The target was the preprotein translocase subunit SecB from Spiribacter.

Target sequence: MQLENYFFKRLLVDAQLPDGEDDPQFERSPAVNTEIELYPHIEDENRYQLRMTIMRDEAELGPGTYDVEVEVYGFFSVSPDWPEDERETVVRITGASILYGAAREHLLSVTARGPWPALMLPTVSFAPSAE

Starting nanobody, numbered sequentially along the chain: QVQLVESGGGLVQAGGSLRLSCTASGRTSDIFEMAWFRQAPGKERDRVSAINVNDGFGWYHDSVKGRFTISRDNAKNTVYLQMNSLKPEDTAVYYCAADLLGSTISTNDYDYWGQGTQVTVSS

The two are predicted to dock like this:
């Protein structure tokens, strides 16, 4: 499997400023909601687009945090030798990990110059539960 | 500005087929994705299928995979939804929607919407 290209359709970072005199509560690994959608190519069974969205849980926003909106698209090719019934799974699991890592690095870079400690996306697994 | 016009709805018996069409007009060059939504009475509007109009990547809701096929004709600025093996639970108003580059992040928050076309599947 190869990542052929990716791009951010939307990237928004908004530092949450203090409200009143309370000290900010810094958060090293903030909770995020991550969603993925897999788009197979309609004519080429070896090509896939993965859409990923990463957003903060609104209930977790407060002073000393960043609100974020990420929409990233990744374009993957899978070898024709790869089992057909496993191609979607490998893109969904491994492809999502690749895009999430790209988003993590980009958000670290952007928030490094922000007013609060840099935002480090938490570690997540895209593998199915072992149950 | 973009206008979307649906056609192809109607009454069909369970197990039958319909093909919906959605034609975009106006400034269509900025369209990134076109989608079909459906809304049954008393229910929320749900996305059924979507297609990346330039690159040909398609998405299907699990409830329609294997029964519905999305396709495009970019020369006509038209997307199609071929609906096979229709069930009574597919009965809804079907809406065409278009999403532009730089739009909002929500999958239910598309920039332009059609007026809808009724699909009724009798048992």
């Amino acid at each position: 499997m190869q990542l052929e290209n990716y791009f951010f359709k939307r990237l928004l970072v908004d530092a949450q400023l203090p409200d009143g005199e309370d000290d900010p509560q810094f958060e090293r690994s903030p909770a995020v909601n991550t969603e993925i959608e897999l788009y197979p190519h309609i004519e080429d069974e070896n090509r896939y687009q993965l859409r990923m969205t990463i957003m903060r849980d609104e209930a977790e926003l407060g002073p000393g945090t960043y609100d974020v909106e990420v929409e990233v698209y990744g374009f993957f090719s899978v070898s024709p030798d790869w089992p057909e019934d496993e191609r979607e799974t490998v893109v969904r699991i491994t492809g999502a990990s690749i895009l999430y890592g790209a988003a993590r690095e980009h958000l670290l870079s952007v928030t490094a110059r922000g007013p609060w400690p840099a935002l480090m996306l938490p570690t997540v697994s895209f593998a199915p539960s072992a149950e | 500005q973009v206008q979307l016009v649906e056609s192809g709805g109607g009454l069909v018996q369970a197990g039958g087929s319909l093909r919906l069409s959605c034609t975009a007009s106006g400034r269509t060059s900025d369209i990134f994705e076109m989608a079909w939504f459906r809304q049954a009475p008393g229910k929320e509007r749900d996305r059924v299928s979507a297609i990346n109009v330039n690159d040909g990547f398609g998405w299907y809701h699990d409830s329609v995979k294997g029964r519905f096929t999305i396709s495009r004709d970019n020369a006509k600025n038209t997307v199609y939804l071929q609906m096979n093996s229709l069930k009574p639970e597919d009965t809804a108003v079907y809406y065409c929607a278009a999403d532009l580059l730089g739009s909002t992040i929500s999958t239910n928050d598309y920039d332009y919407w059609g007026q809808g076309t009724q699909v009724t599947v009798s048992s």

None of these binders was made or assayed, and every structure and binding effect described is a prediction.

## Mutant 1

With Trp59Asp made in the binder's CDR2, recognition of the target was predicted to deteriorate. The tryptophan had rested against target Glu37 and Tyr39. Aspartate still reached Tyr39 but put a negative charge beside Glu37. Repulsion and the loss of a broad ring probably outweighed a new salt bridge from binder Glu33 to target Arg51. The starting design remained the incumbent.

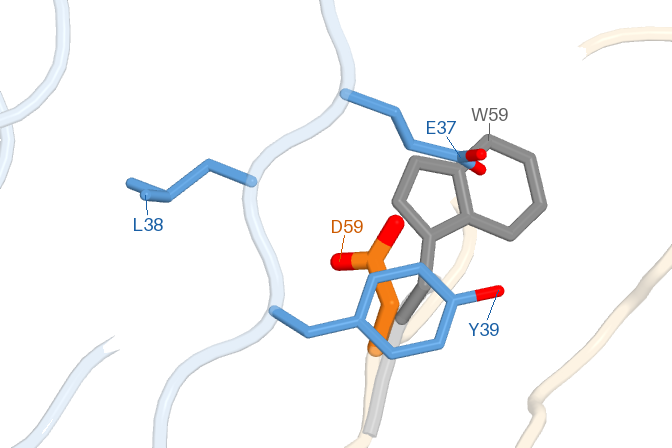
Trp59Asp near target Glu37, Leu38 and Tyr39, with the old side chain gray, the new one orange and the target's residues blue. In every panel, a dashed line is a polar contact in that particular model; only those that persist from model to model count as bonds in the text.

## Mutant 2

Carrying Gly58Trp + Ile105Met, the modelled complex appeared less stable than the incumbent. In CDR2, Trp58 kept the backbone hydrogen bond to target Pro40 and added contact with Pro40 and Ile42. In CDR3, Met105 retained target Arg10 and Glu71 but lost isoleucine's contacts with Met55 and Glu69 and its backbone bond to Arg51. Binder Glu33 and Trp59 also lost packing. Either substitution could have been responsible, and neither was kept.

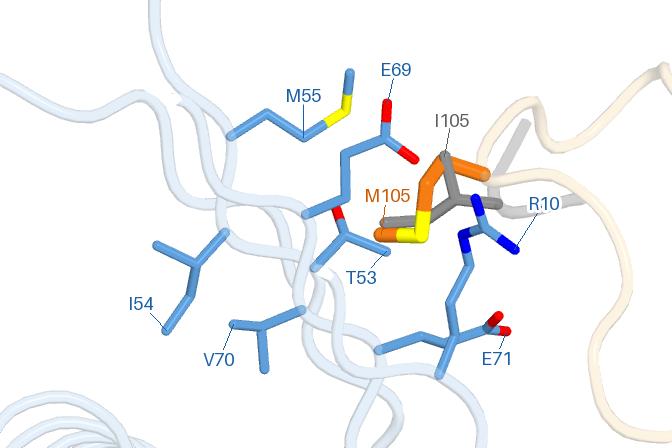
Ile105Met with target Arg10, Thr53, Met55, Glu69 and Glu71.

## Mutant 3

Per the model, Ala50Gly + Phe57Val + Leu100Asp probably impaired recognition severely. No reliable binding geometry emerged, so only the old contacts could be read. Binder Phe57, in CDR2, had nestled among target Tyr39, His41, Arg47, Tyr48, Gln49 and Phe75, while Ala50 met Tyr39 and Leu100 grazed Lys9. Shrinking the well-surrounded ring was a plausible cause, though not an isolated one.

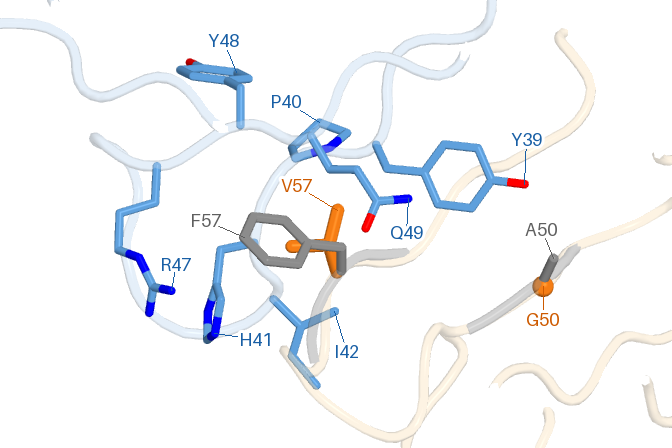
Phe57Val + Ala50Gly laid onto the earlier design's pose, near target Tyr39, His41, Arg47, Tyr48 and Gln49.

## Mutant 4

Once Ala50Gln + Phe57Gly + Leu101Ile were introduced, recognition was expected to deteriorate sharply, and the binder could not be placed with confidence. Glycine removed the side chain at 57 altogether, and glutamine added bulk where alanine had met target Tyr39. Binder Leu101 had only brushed target Lys9, making the CDR2 substitutions the likelier culprits.

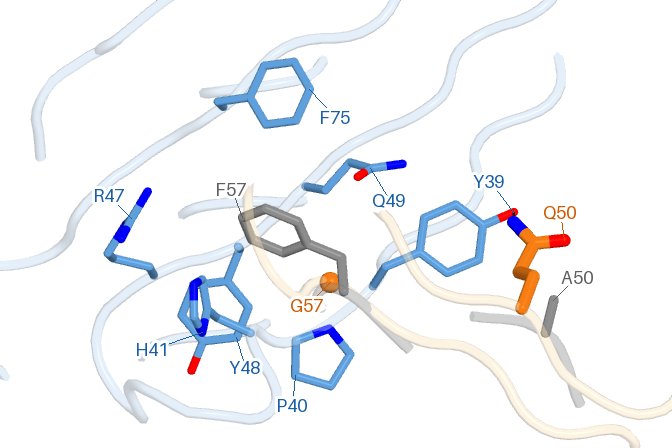
Phe57Gly + Ala50Gln with target Tyr39, His41, Arg47, Tyr48, Gln49 and Phe75.

## Mutant 5

Carrying Phe57Thr alone, the predicted complex appeared far less stable than the incumbent and had no dependable pose. Losing this one ring was therefore enough to undo the modelled interface. A short, polar side chain presumably could not fill the space between target Tyr39, Tyr48 and Phe75.

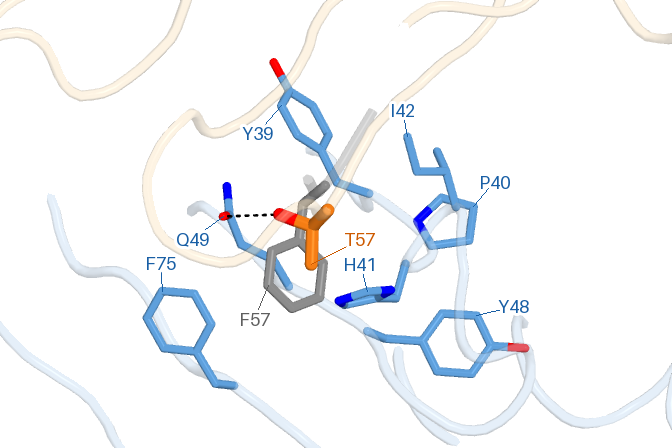
Phe57Thr with target Tyr39, His41, Tyr48, Gln49 and Phe75.

## Mutant 6

Per the model, Phe32Ser in CDR1 probably left recognition intact. The phenylalanine had lain against target Phe7, Lys9 and Tyr73, whereas serine made no lasting contact. Binder Glu33 traded target Tyr39 for a salt bridge with Arg51, to which binder Asn52 also bonded. This ring seemed dispensable, perhaps because other residues compensated. The incumbent stayed.

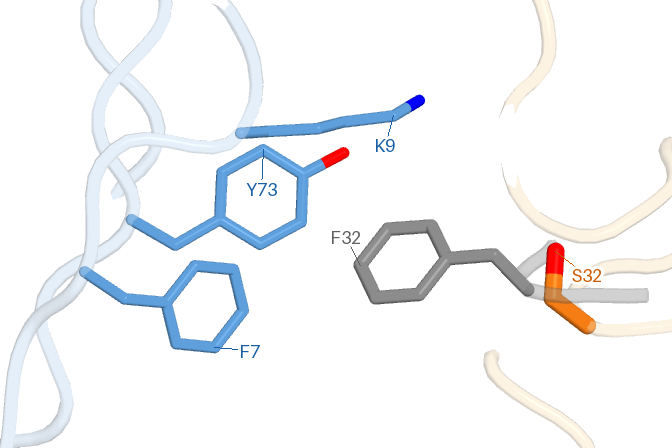
Phe32Ser with target Phe7, Lys9 and Tyr73.

## Mutant 7

With Phe57Val + Ile105Asn in place, recognition was predicted to deteriorate greatly, leaving no trustworthy arrangement of the chains. Asparagine replaced a nonpolar side chain that had touched target Arg10, Met55, Glu69 and Glu71. Its effect could not be separated, and mutant 5 suggested that shrinking binder Phe57 would suffice.

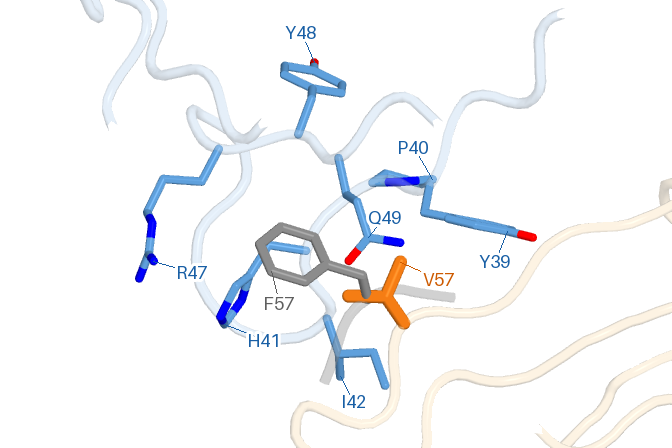
Phe57Val with target Tyr39, His41, Arg47, Tyr48 and Gln49.

## Mutant 8

Carrying Ile105Thr + Ser106Arg, the modelled complex appeared more stable than the incumbent. Thr105 gave up isoleucine's contacts and formed a backbone hydrogen bond to target Arg10. Arg106 lightly touched target Arg10 and Glu69, where serine had made no regular contact.

Nearby, binder Thr107 settled against target Thr53 and bonded to Glu69 through its backbone. Binder Ser103 lost its bond to target Lys9, and binder Asp99 came near the like-charged target Glu71. The gain may have come from CDR3 reseating on the target's strands, but neither substitution could be credited alone. Both were carried forward.

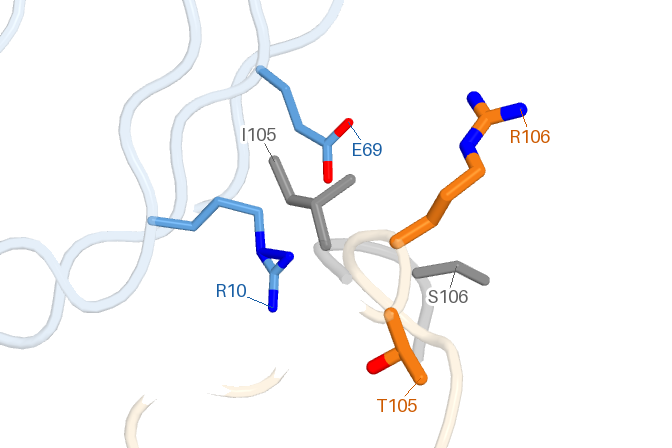
Ile105Thr + Ser106Arg near target Arg10 and Glu69, with the old binder laid onto the new pose.

## Mutant 9

Per the model, Gly58Ala probably enhanced recognition. The backbone hydrogen bond to target Pro40 persisted and nothing new formed, so the contacts did not explain the gain. Alanine is less flexible than glycine and may have steadied this stretch of CDR2 without adding much bulk. This mutant became the incumbent.

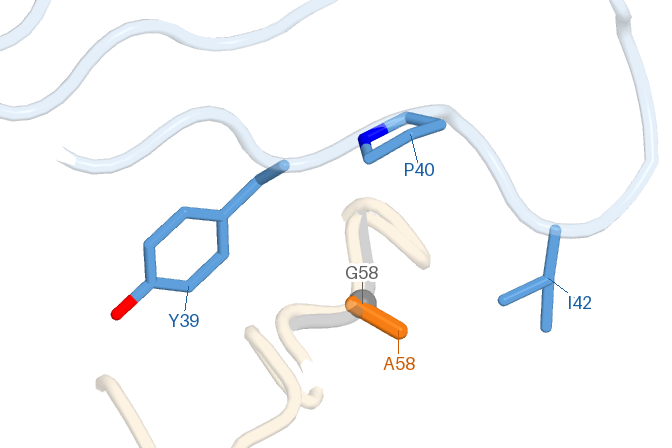
Gly58Ala with target Tyr39, Pro40 and Ile42.

## Mutant 10

When Phe32Leu + Asp55Val + Asp99Glu were made, recognition was expected to deteriorate. Leu32 kept target Lys9 but lost Phe7 and Tyr73. Val55 preserved the backbone bond to target His41. In CDR3, Glu99 retained both the salt bridge to target Lys9 and the unfavorable closeness to Glu71, while binder Leu100 lost its backbone bond to Lys9. Since serine had been tolerated at 32, the other substitutions were more suspect. None was kept.

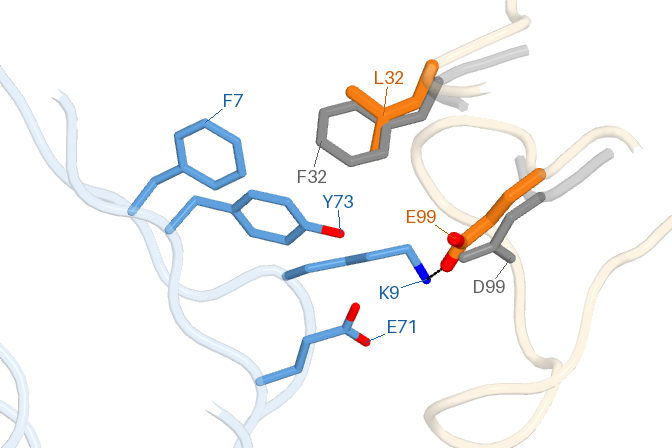
Phe32Leu + Asp99Glu with target Phe7, Lys9, Glu71 and Tyr73.

## Mutant 11

Carrying Gly56Thr + Ala58Trp + Thr107Gln, the predicted complex appeared much less stable than the incumbent, and its geometry was unresolved. Binder Gly56 and Ala58 had paired backbone to backbone with target Ile42 and Pro40. Binder Thr107 had contacted target Thr53, Glu69 and Glu71, hydrogen-bonding to Glu69. Larger side chains might have disturbed either region, and the blame could not be divided.

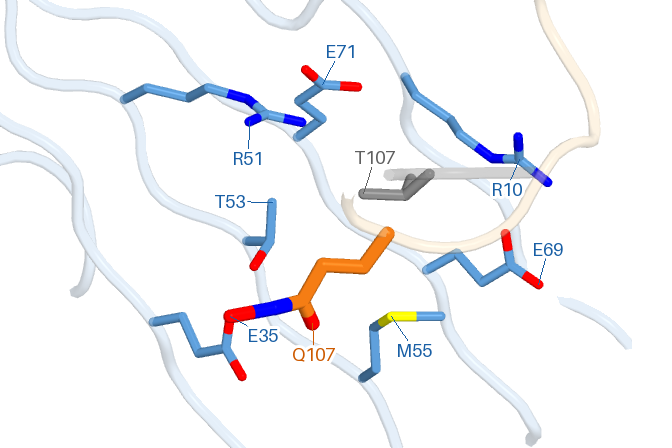
Thr107Gln with target Arg10, Arg51, Thr53, Met55, Glu69 and Glu71.

## Mutant 12

Per the model, Asn52Thr + Phe57Tyr + Asn108Val probably left recognition intact. Tyr57 met the same target residues as phenylalanine, consistent with a need for an aromatic ring there. Thr52 exchanged a hydrogen bond to target Gln49 for contact with Tyr39. Val108 lost a hydrogen bond to target Arg51 and only skimmed Met55. Neither bond seemed essential in this combination, and the incumbent was retained.

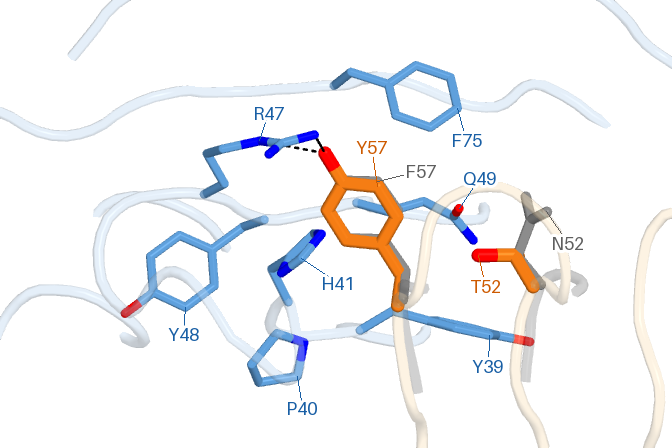
Phe57Tyr + Asn52Thr with target Tyr39, His41, Arg47, Tyr48, Gln49 and Phe75.

## Mutant 13

Given Phe57Arg, recognition was predicted to deteriorate drastically, with no credible docked structure. Size alone evidently did not replace the ring. Arginine is long but flexible and positively charged, probably a poor match for a site lined by target aromatics and the target's own Arg47.

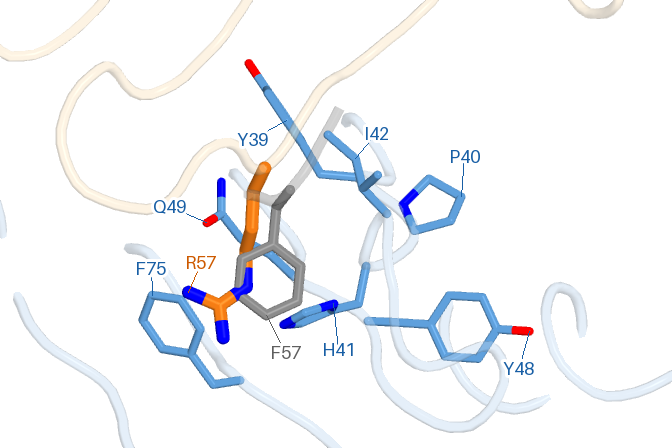
Phe57Arg with target Tyr39, His41, Tyr48, Gln49 and Phe75.

## Mutant 14

Carrying Thr107Val, the modelled complex appeared about as stable as the incumbent. Valine, similar in shape, kept the backbone bond to target Glu69 and the contact with Thr53. It lost the hydroxyl's bond to Glu69 and the contact with Glu71, but reached target Arg10 and Met55. Nonpolar contact apparently offset the polar loss, and the incumbent stood.

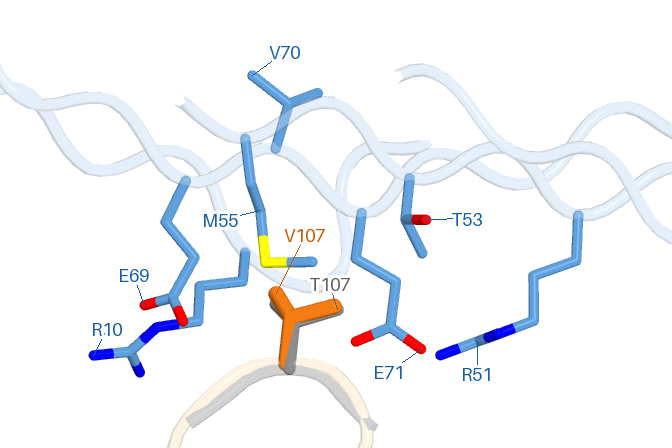
Thr107Val with target Arg10, Thr53, Met55, Glu69 and Glu71.

## Mutant 15

Per the model, Phe32Ile + Thr107Ser probably left recognition much as it was. Ile32 made no persistent contact, and Ser107 moved its hydrogen bonding from target Glu69 to Glu71 and Tyr73. Binder Glu33 again switched from target Tyr39 to Arg51. Binder Asp99 lost its salt bridge to target Lys9, while binder Thr105 gained a backbone bond there. CDR3 seemed to have alternative arrangements of similar merit. Neither substitution was adopted.

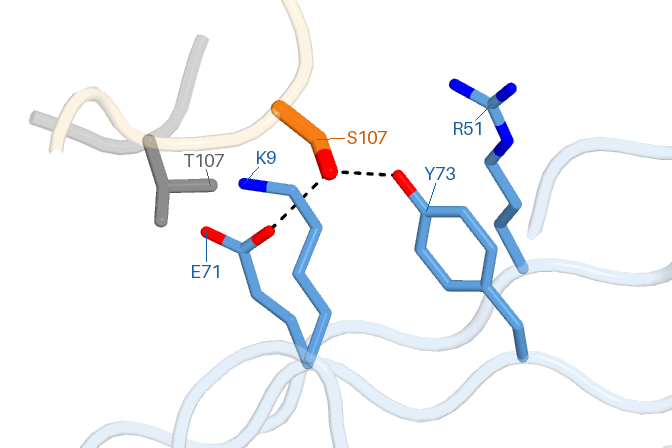
Thr107Ser near target Lys9, Arg51, Glu71 and Tyr73, with the old binder laid onto the new pose.

## Mutant 16

With Ala50Ile made in CDR2, recognition was expected to deteriorate. Isoleucine pressed against target Tyr39, which alanine had only brushed, but binder Glu33 and binder framework Arg47 both lost their hydrogen bonds to that tyrosine. The added bulk probably crowded out these polar partners. A new salt bridge from binder Asp55 to target Arg47 did not make up the difference, and Ala50 stayed.

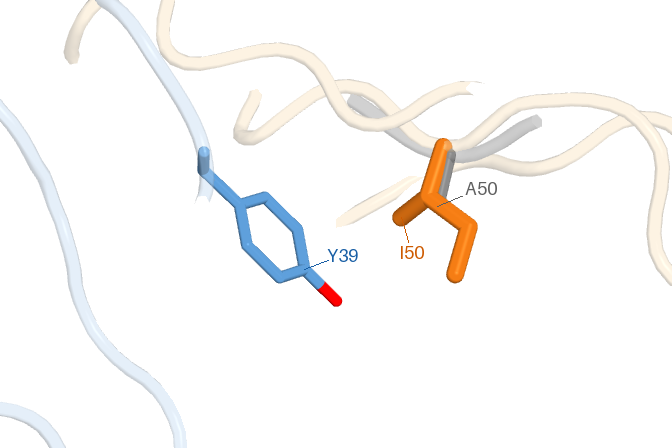
Ala50Ile beside target Tyr39.

## Mutant 17

Carrying Phe32Pro + Thr107Ser, the predicted complex appeared roughly as stable as the incumbent. The binder shifted on the target, and neither new residue held a consistent contact. Binder Glu33 once more left target Tyr39 for Arg51, and binder Arg47 moved away from that like-charged target arginine. Better charge pairing may have balanced the losses, though the shifted pose made this uncertain. The incumbent was unchanged.

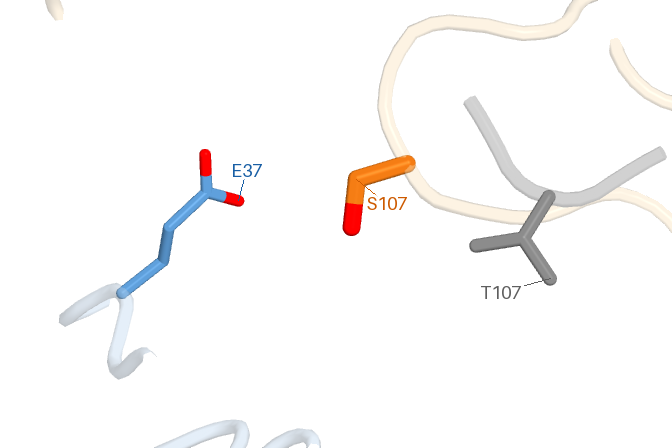
Thr107Ser and target Glu37, with the old binder laid onto the new pose.

## Mutant 18

Per the model, Asn54Gln + Asp55Glu + Thr107Val probably enhanced recognition. Gln54, like the asparagine before it, did not engage the target. The longer Glu55 kept the backbone bond to target His41 and added a salt bridge to target Arg47. Val107 repeated its contacts from mutant 14, and binder Asp99, Ser103 and Thr105 gained polar links to target Arg10. Because Thr107Val alone had been neutral, the gain likely involved the CDR2 substitutions, possibly the new salt bridge. All three were kept.

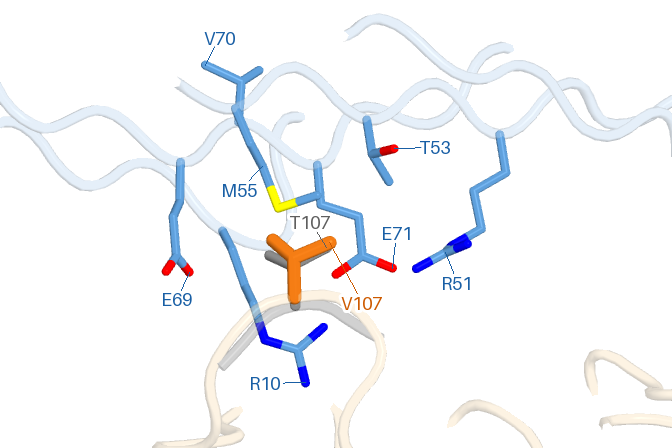
Thr107Val with target Arg10, Thr53, Met55, Glu69 and Glu71.

## What the predictions favored

Mutant 18 was the best design overall, carrying Asn54Gln + Asp55Glu + Gly58Ala + Ile105Thr + Ser106Arg + Thr107Val. Its interface was modelled with confidence, and it was predicted to bind far better than the starting design.

Final sequence: QVQLVESGGGLVQAGGSLRLSCTASGRTSDIFEMAWFRQAPGKERDRVSAINVQEGFAWYHDSVKGRFTISRDNAKNTVYLQMNSLKPEDTAVYYCAADLLGSTTRVNDYDYWGQGTQVTVSS

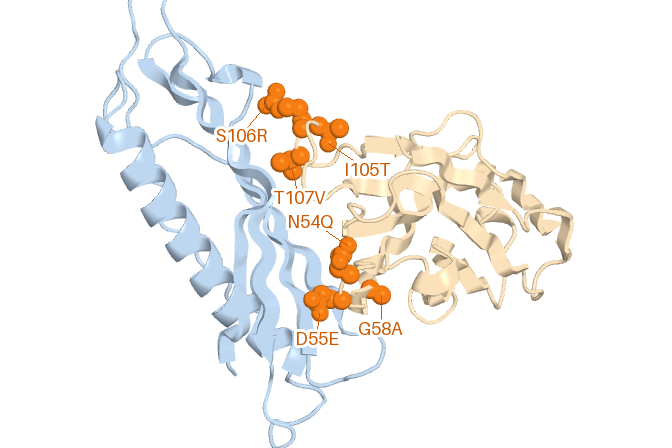
The final complex, with the target pale blue, the binder pale orange and the side chains that differ from the start as orange spheres.

Above all, the predictions favored an aromatic ring at binder position 57, phenylalanine or probably tyrosine, seated among target Tyr39, His41, Tyr48 and Phe75. Beside it, Gly56 and Ala58 paired with the backbone of target Ile42 and Pro40, with alanine preferred to glycine at 58. Target Tyr39 was well served by a small residue at binder position 50 and tryptophan at 59. Glutamate at 55 complemented target Arg47, although it was never tried alone.

In CDR3, the favored design met target Lys9 and Arg10 with the acidic Asp99, and Arg10 also with the hydroxyl-bearing Ser103 and Thr105. Binder Arg106 formed salt bridges with target Asp67 and Glu69, and valine or threonine at 107 sat against target Thr53 while bonding to Glu69 through the backbone. Position 32 tolerated varied side chains despite its contacts.

The predictions argued against small or positively charged residues at 57, an acid at 59 beside target Glu37, and extra bulk at 50. Tryptophan at 58 was also doubtful, having appeared only in combinations predicted to bind less well.